Designing a minibinder against a cyclophilin-like protein

The target is a cyclophilin-like domain-containing protein from Companilactobacillus.

Target sequence: MGNTQVVEAKGTQIDIQVGKKHVKGTLNNSSAAKSLQKKLPLSLAVKDFPGEPEKNADLNFKLSTDGMPKGSAAKKGSIGYWSPDRRLVFYYGKVSYYQGIHIIGHFNSKKDLKTVKNIKKNQKVVITAE

Starting binder sequence: MSEEEIKELYRKKSIEAIKKALKILREYKKKGEEVVAISLGIEDGDIGIRIQFKDEPPVTYAVPYPDDSKPSVELNSTSFAIEKLEELLKKLEQ

Co-folded model of the target and the binder:
Amino acid sequence: MGNTQVVEAKGTQIDIQVGKKHVKGTLNNSSAAKSLQKKLPLSLAVKDFPGEPEKNADLNFKLSTDGMPKGSAAKKGSIGYWSPDRRLVFYYGKVSYYQGIHIIGHFNSKKDLKTVKNIKKNQKVVITAE
Amino acid sequence: MSEEEIKELYRKKSIEAIKKALKILREYKKKGEEVVAISLGIEDGDIGIRIQFKDEPPVTYAVPYPDDSKPSVELNSTSFAIEKLEELLKKLEQ
């Protein structure tokens, strides 16, 4: 009987530079995540959506959502794509189900969510594939 | 713009957004539809309103608001959401 070791496919590792700080994340294998990966590196201005624990960055392009659920709730530490407005979203808390939320990854450490929460209005972040 | 002019602009934009949200909520109430989720909050001088009905595209607004407030409570009743937005509108319209 052979030794079976399951090696789960890892998503693309990304670095999100916020000023002098670097926050690590992992993109999943979704259509939207793959679409985003092809566009890296990106420099994006970030803003809040009032009333939700999320930081948003407008994209100049649409991500494919083929094969993804119509919507999702977001867990704390998720990275998402908000398809109605073509936004990359950093969730530093929970967000209820909305049609148009597509989960495309997560931050590697919950310790970094304070850095995400403190991104200032219109601060640019730089996202690179590692 | 003066501080007073900015607050008046924010008040007007907030009223417009709340009235649009109320119009949609009242229409869905006539259909007997219930909200799945609603968010109402104010941050950085903007009001955010996001509404999800079952099997519908979400409705979202984000516009300037003249006052700071806490994030809103999640609501799952169309009638209750209408009540809370009407209270906020009344406050803004004095």

All structures and binding outcomes here are computed predictions, not laboratory measurements.

1. Q: What happens when the binder changes from D to S at position 55? A: The candidate is a poorer predicted binder than the starting design, which remains the incumbent, the best design so far. D55 lies in a loop with no lasting hold on the target, and the serine version cannot be placed reliably. The contacts do not explain the loss.

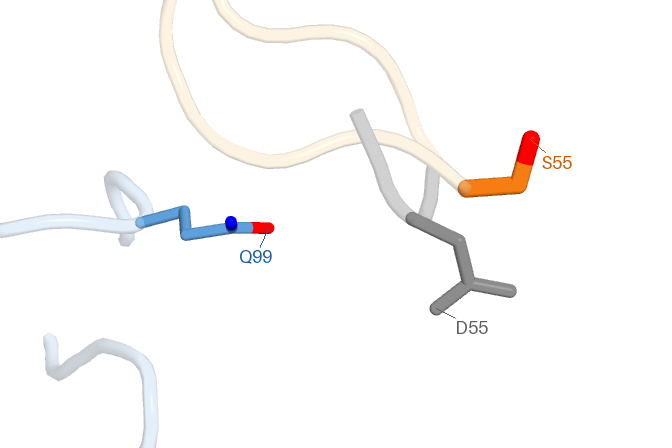
D to S at position 55 is overlaid on the incumbent's pose, with the old side chain gray, the new one orange and target Q99 blue. Each close-up shows one of several predicted models, with close polar atoms joined by dashes; the text follows the consensus of the predictions, so the two can differ.

2. Q: How does G to Y at position 41, in the binder's first strand, fare? A: It is predicted to destabilize the complex and is dropped. G41 just grazes target P50 and G51, and with tyrosine no dependable binding mode emerges. Glycine has no side chain, so it may allow a close approach to this target loop that a large ring obstructs.

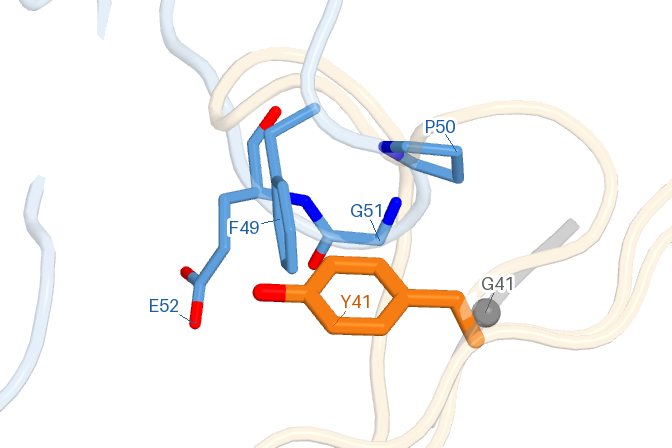
G to Y at position 41 is laid onto the incumbent's pose beside target F49, P50, G51 and E52.

3. Q: What comes of pairing Q to F at position 52 with A to F at position 62? A: The result is a poorer predicted binder, so neither is kept. In the binder's second strand, Q52 rests against target Y97 and Y98 and hydrogen bonds to the backbone of Q99. Binder A62, in the third strand, lies against target F49. The candidate's placement is uncertain. Phenylalanine cannot supply the hydrogen bond at 52 and may be too bulky at 62, so either change could be responsible.

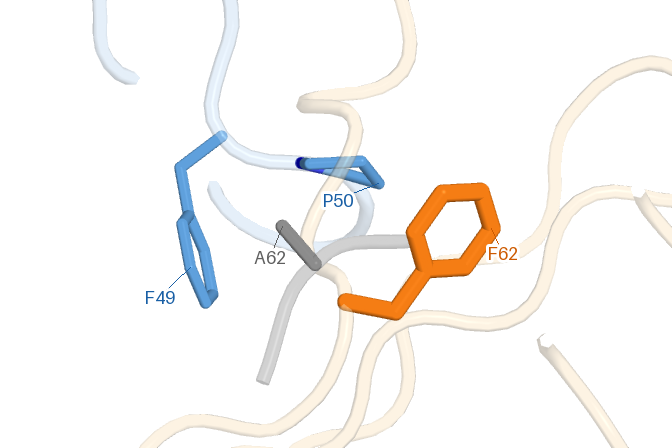
A to F at position 62 is overlaid on the incumbent's pose near target F49 and P50.

4. Q: What about E to W at position 43 together with D to H at position 55? A: The pair is predicted to destabilize the complex, and the incumbent stands. Binder E43, in the first strand, leans on target P50 but holds its negative charge close to target D48. Tryptophan would remove that repulsion, yet no clear arrangement is found for the candidate. The ring may fit badly, or the cost may come from losing binder D55, as in candidate 1.

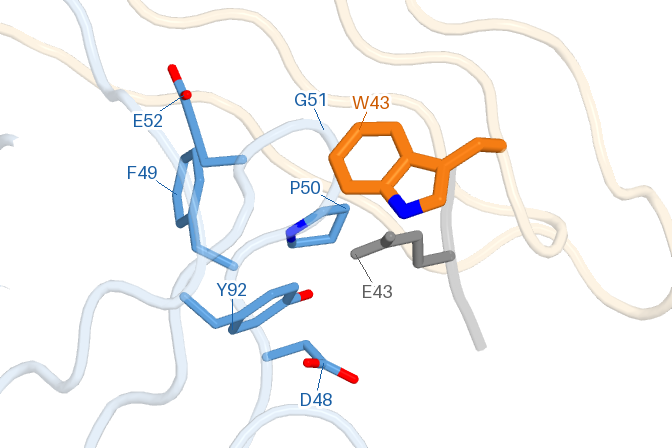
E to W at position 43 appears on the incumbent's pose with target residues including D48, P50 and Y92.

5. Q: How does the binder respond to I to L at position 49 plus P to Y at position 58? A: It becomes a poorer predicted binder, and both changes are discarded. Second-strand I49 only brushes target F49, whereas P58, in a binder loop, nestles against target W82 and Q99. The new contacts cannot be read with confidence. Proline stiffens loops and sits well on aromatic rings, so its loss is a plausible cause, though the changes are not tested separately.

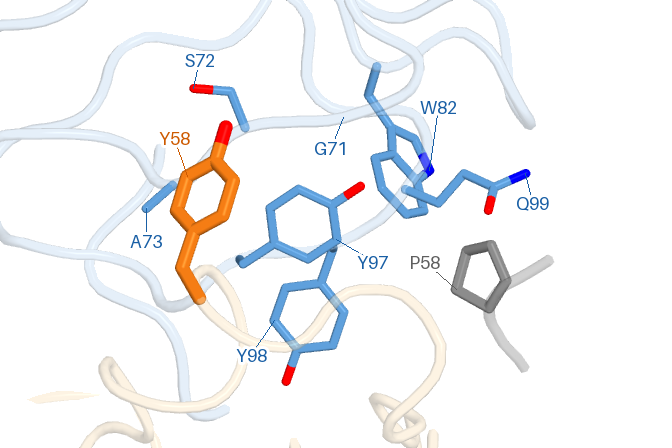
P to Y at position 58 is superimposed on the incumbent's pose among target residues including W82, Y97, Y98 and Q99.

6. Q: What does R to V at position 50 do? A: This change is predicted to destabilize the complex and is not kept. From the binder's second strand, R50 lies against target F49 and Y98 and forms a salt bridge with E54, although target R87 puts a like charge nearby. The valine version has no trustworthy placement. A short, neutral side chain gives up the salt bridge and probably much of the aromatic contact.

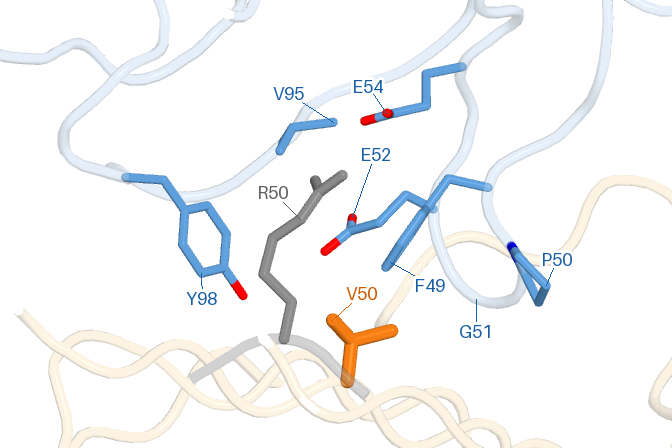
R to V at position 50 is set on the incumbent's pose, with target F49, E54 and Y98 among the residues drawn.

7. Q: Where does E to N at position 56 leave the design? A: It is a poorer predicted binder, so E56 stays. This binder loop residue makes only glancing contact with target Q99, and the asparagine version docks without certainty. So faint a contact offers no clear explanation.

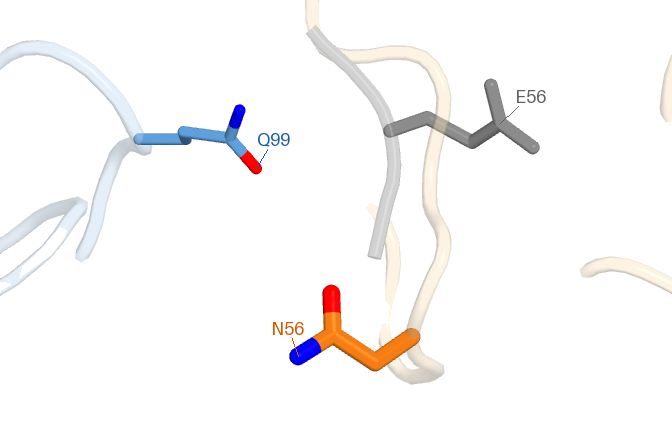
E to N at position 56 is overlaid on the incumbent's pose next to target Q99.

8. Q: What follows from E to K at position 43 combined with E to K at position 56? A: Together they are predicted to destabilize the complex, and the candidate is set aside. Lysine at 43 could turn repulsion from target D48 into attraction, but there is no reliable structure in which to check. Replacing binder E56 is also unfavorable in candidate 7, so a cost there could mask whatever position 43 contributes.

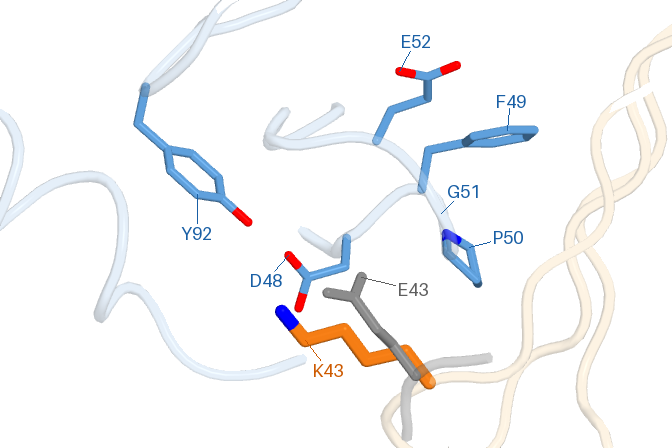
E to K at position 43 is shown with target D48, F49, P50, G51, E52 and Y92.

9. Q: What follows from E to K at position 43 combined with A to Q at position 62? A: This candidate is a far better predicted binder and becomes the incumbent. Binder K43 keeps the contact with target P50 and now lies against D48, forming a salt bridge despite the nearby positive charge of target K55. Binder Q62 retains alanine's contact with target F49, adds P50, and hydrogen bonds to R87 and the backbone of D48. Matched charges and new hydrogen bonds both plausibly help, but neither change is tested alone.

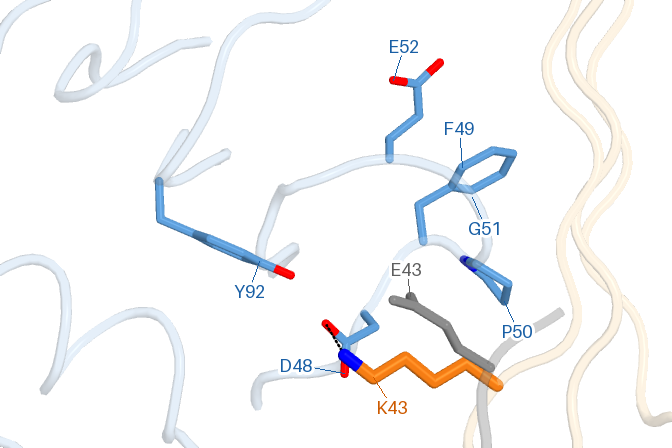
E to K at position 43 is seen among target residues including D48, F49 and P50.

10. Q: With K43 and Q62 carried forward, how do I to Y at position 42 and L to Y at position 75 fare? A: They are predicted to destabilize the complex greatly and are dropped. In the binder's first strand, I42 skims target P50, and Y42 does little more, skimming P50 and G51. Loop position 75 has no persistent target contact with either side chain. Meanwhile binder S39 loses its packing against target E52, and binder Q62 its hydrogen bond to target R87. One or both rings may be shifting the interface indirectly.

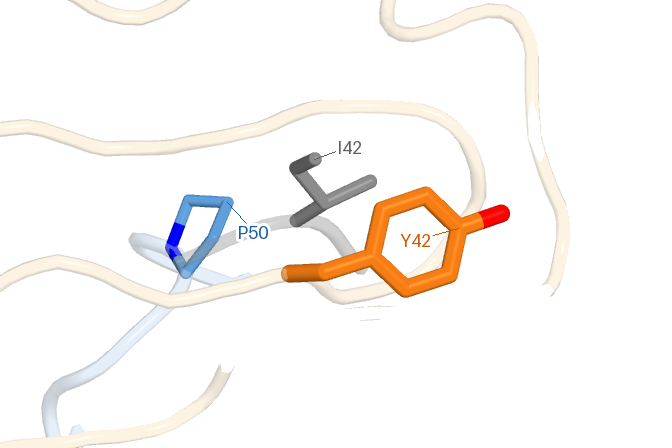
I to Y at position 42 is shown beside target P50.

11. Q: What is the effect of G to N at position 41? A: A much poorer predicted binder results, and glycine is retained. Its light touch on target P50 and G51 gives way to a complex too uncertain to interpret. Since both asparagine and tyrosine fare badly, this spot may have little room for a side chain, or may need glycine's backbone freedom.

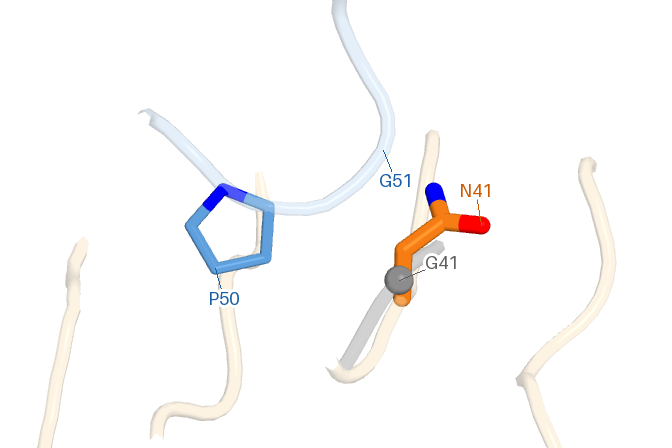
G to N at position 41 appears with target P50 and G51.

12. Q: How does R to L at position 50 compare with the incumbent? A: It is predicted to destabilize the complex severely, so arginine stays. Binder R50 here contacts target F49, W82 and Y98 while pairing with E54, whereas the leucine version settles into no convincing position. Like valine, leucine is hydrophobic but shorter and uncharged, which suggests that the site needs arginine's reach, its charge or both.

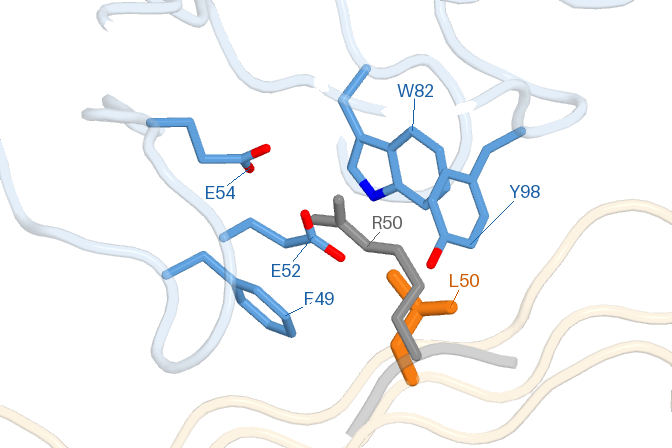
R to L at position 50 is shown with target F49, E52, E54, W82 and Y98.

13. Q: What does S to Y at position 39 bring? A: The candidate is a far poorer predicted binder and goes no further. S39, in the binder's first strand, sits against target E52 and hydrogen bonds to it. With tyrosine the binding mode is unresolved. Both residues carry a hydroxyl, but tyrosine holds it much farther from the backbone, probably too far for this close contact.

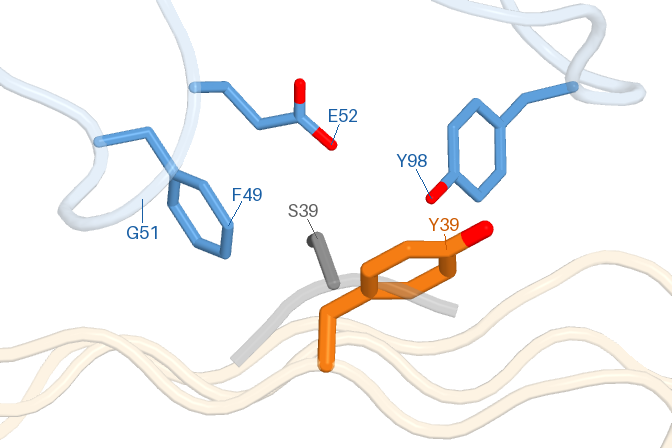
S to Y at position 39 is drawn near target F49, G51, E52 and Y98.

14. Q: What does I to L at position 47 bring? A: The change is predicted to stabilize the complex, and L47 joins the incumbent. This second-strand residue only brushes target P50 both before and after, so the contacts do not account for the gain. Leucine branches farther from the backbone than isoleucine and might fit the binder's own fold more comfortably.

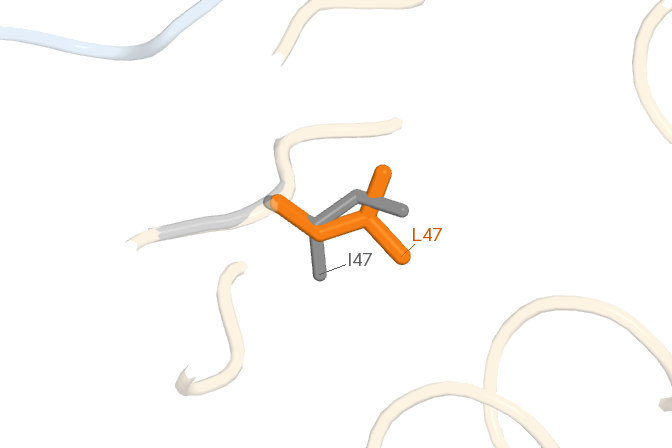
I to L at position 47 is shown with no target residue near enough to draw.

15. Q: With L47 in place, how does R to L at position 50 turn out? A: Again it gives a much poorer predicted binder and is rejected. The incumbent's R50 still lies among target F49, W82 and Y98 and bridges to E54, and the leucine version again cannot be positioned reliably. The change at 47 does not appear to lessen the need for arginine.

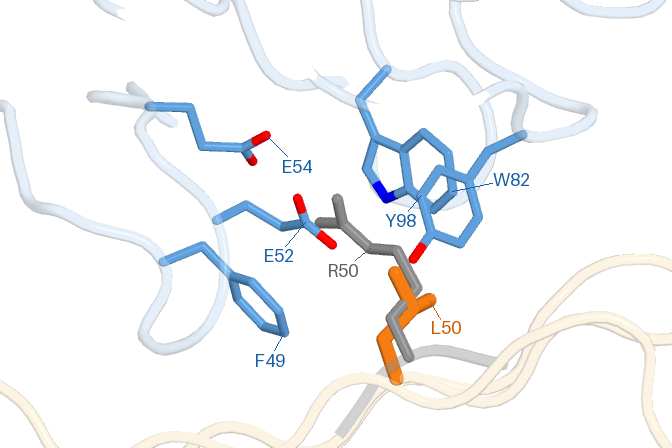
R to L at position 50 is viewed alongside target F49, E52, E54, W82 and Y98.

16. Q: What happens with Q to L at position 52? A: It is predicted to destabilize the complex sharply, and the incumbent holds. Binder Q52 lies against target Y97 and Y98 and hydrogen bonds to the Q99 backbone, while the candidate yields no dependable interface. Leucine is similar in size but has no amide, which points to the hydrogen bond as the missing piece. Phenylalanine in candidate 3 has the same limitation.

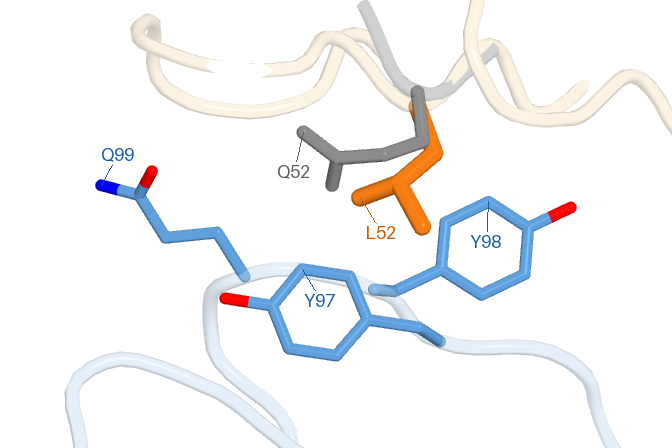
Q to L at position 52 is laid onto the incumbent's pose by target Y97, Y98 and Q99.

17. Q: How does L to Y at position 47 fare? A: This is a far poorer predicted binder, so leucine remains. Either side chain merely grazes target P50, and the differences arise elsewhere. Binder S39 gains a hydrogen bond to the backbone of target G51, binder T60 moves from target F49 to W82, and binder D46 no longer rests on target P50. The ring, larger than leucine or isoleucine, may alter how the binder's strands sit on the target.

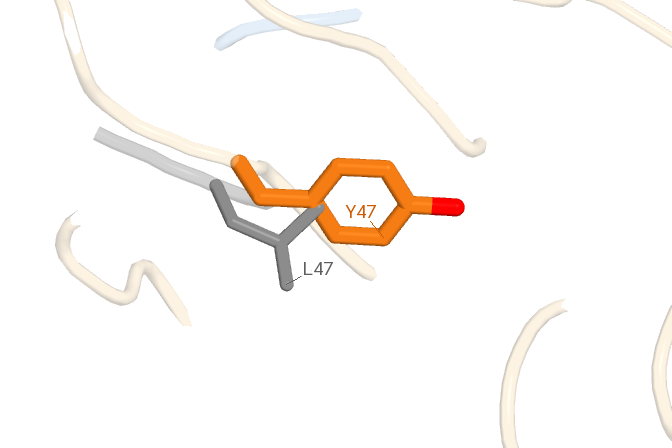
L to Y at position 47 appears without target residues, as none lies close enough.

18. Q: What is the effect of I to G at position 38? A: It is predicted to stabilize the complex greatly, making this candidate the incumbent. I38, in the binder's first strand, has only marginal contact with target Y98, but G38 hydrogen bonds to that residue through its own backbone. Neighboring binder S39 also settles against target G51. Removing the branched side chain may let the strand flex or draw closer, bringing its backbone within reach.

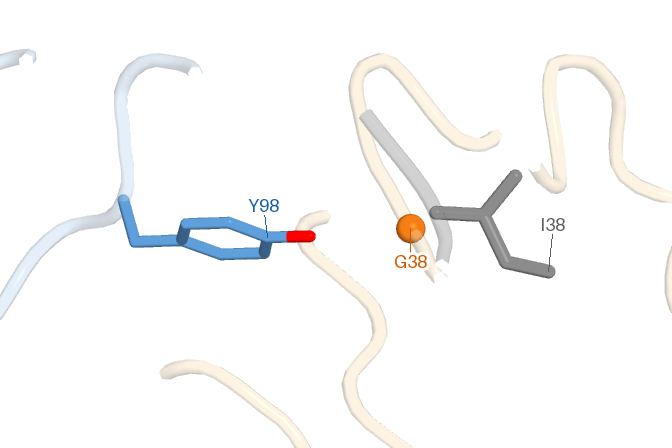
I to G at position 38 is shown with target Y98.

19. Q: What comes of K to Y at position 43 together with Q to I at position 52? A: The pair makes a much poorer predicted binder and is not adopted. Binder Y43 still lies against target D48 and P50 and avoids the like charge of K55, but forfeits the salt bridge. Binder I52 keeps target Y98 and adds W82, but loses the hydrogen bond to the Q99 backbone. Although binder T60 gains a hydrogen bond to target D85, binder G38 loses its bond to target Y98, and binder S39 loses its bond to target E52 and its packing on G51. The lost polar pairings probably outweigh the gains, though neither change can be singled out.

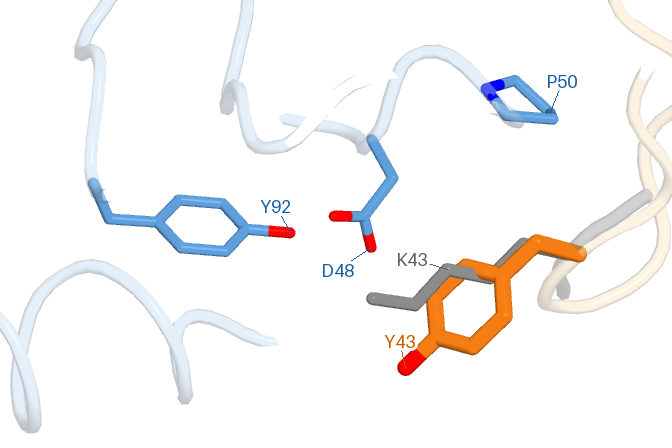
K to Y at position 43 is drawn with target D48, P50 and Y92.

The best design overall is candidate 18, a far better predicted binder than the start, with a confidently modelled interface. It carries I to G at position 38, E to K at position 43, I to L at position 47 and A to Q at position 62.

Final binder sequence: MSEEEIKELYRKKSIEAIKKALKILREYKKKGEEVVAGSLGIKDGDLGIRIQFKDEPPVTYQVPYPDDSKPSVELNSTSFAIEKLEELLKKLEQ

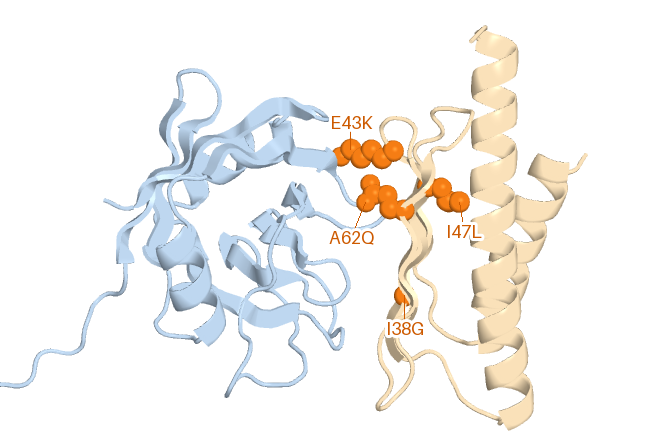
The whole final complex shows the target in pale blue and the binder in pale orange, with side chains that differ from the start as orange spheres.

For this target, the predictions favor binder strands that cover target F49, P50, W82 and Y98 with side chains able both to pack and to make polar bonds. On the binder, that means arginine at 50 to pair with target E54 and glutamine at 52 to reach the backbone of target Q99. Lysine at 43 and glutamine at 62 are favored as a pair, the first facing target D48 and the second bonding to its backbone and to target R87. Around them, binder A37 rests on target Y98, binder P58 and T60 meet target W82, and binder D44 and D46 engage target K121.

Small residues are favored along the binder's first strand, with glycine at 38 and 41 and serine at 39, while leucine does best of those tried at 47. The predictions argue against bulky rings at 39, 41 and 47, and against trading the polar groups at 50 or 52 for purely hydrophobic side chains. They also favor keeping the acidic loop residues at binder positions 55 and 56, even though these have little or no contact with the target.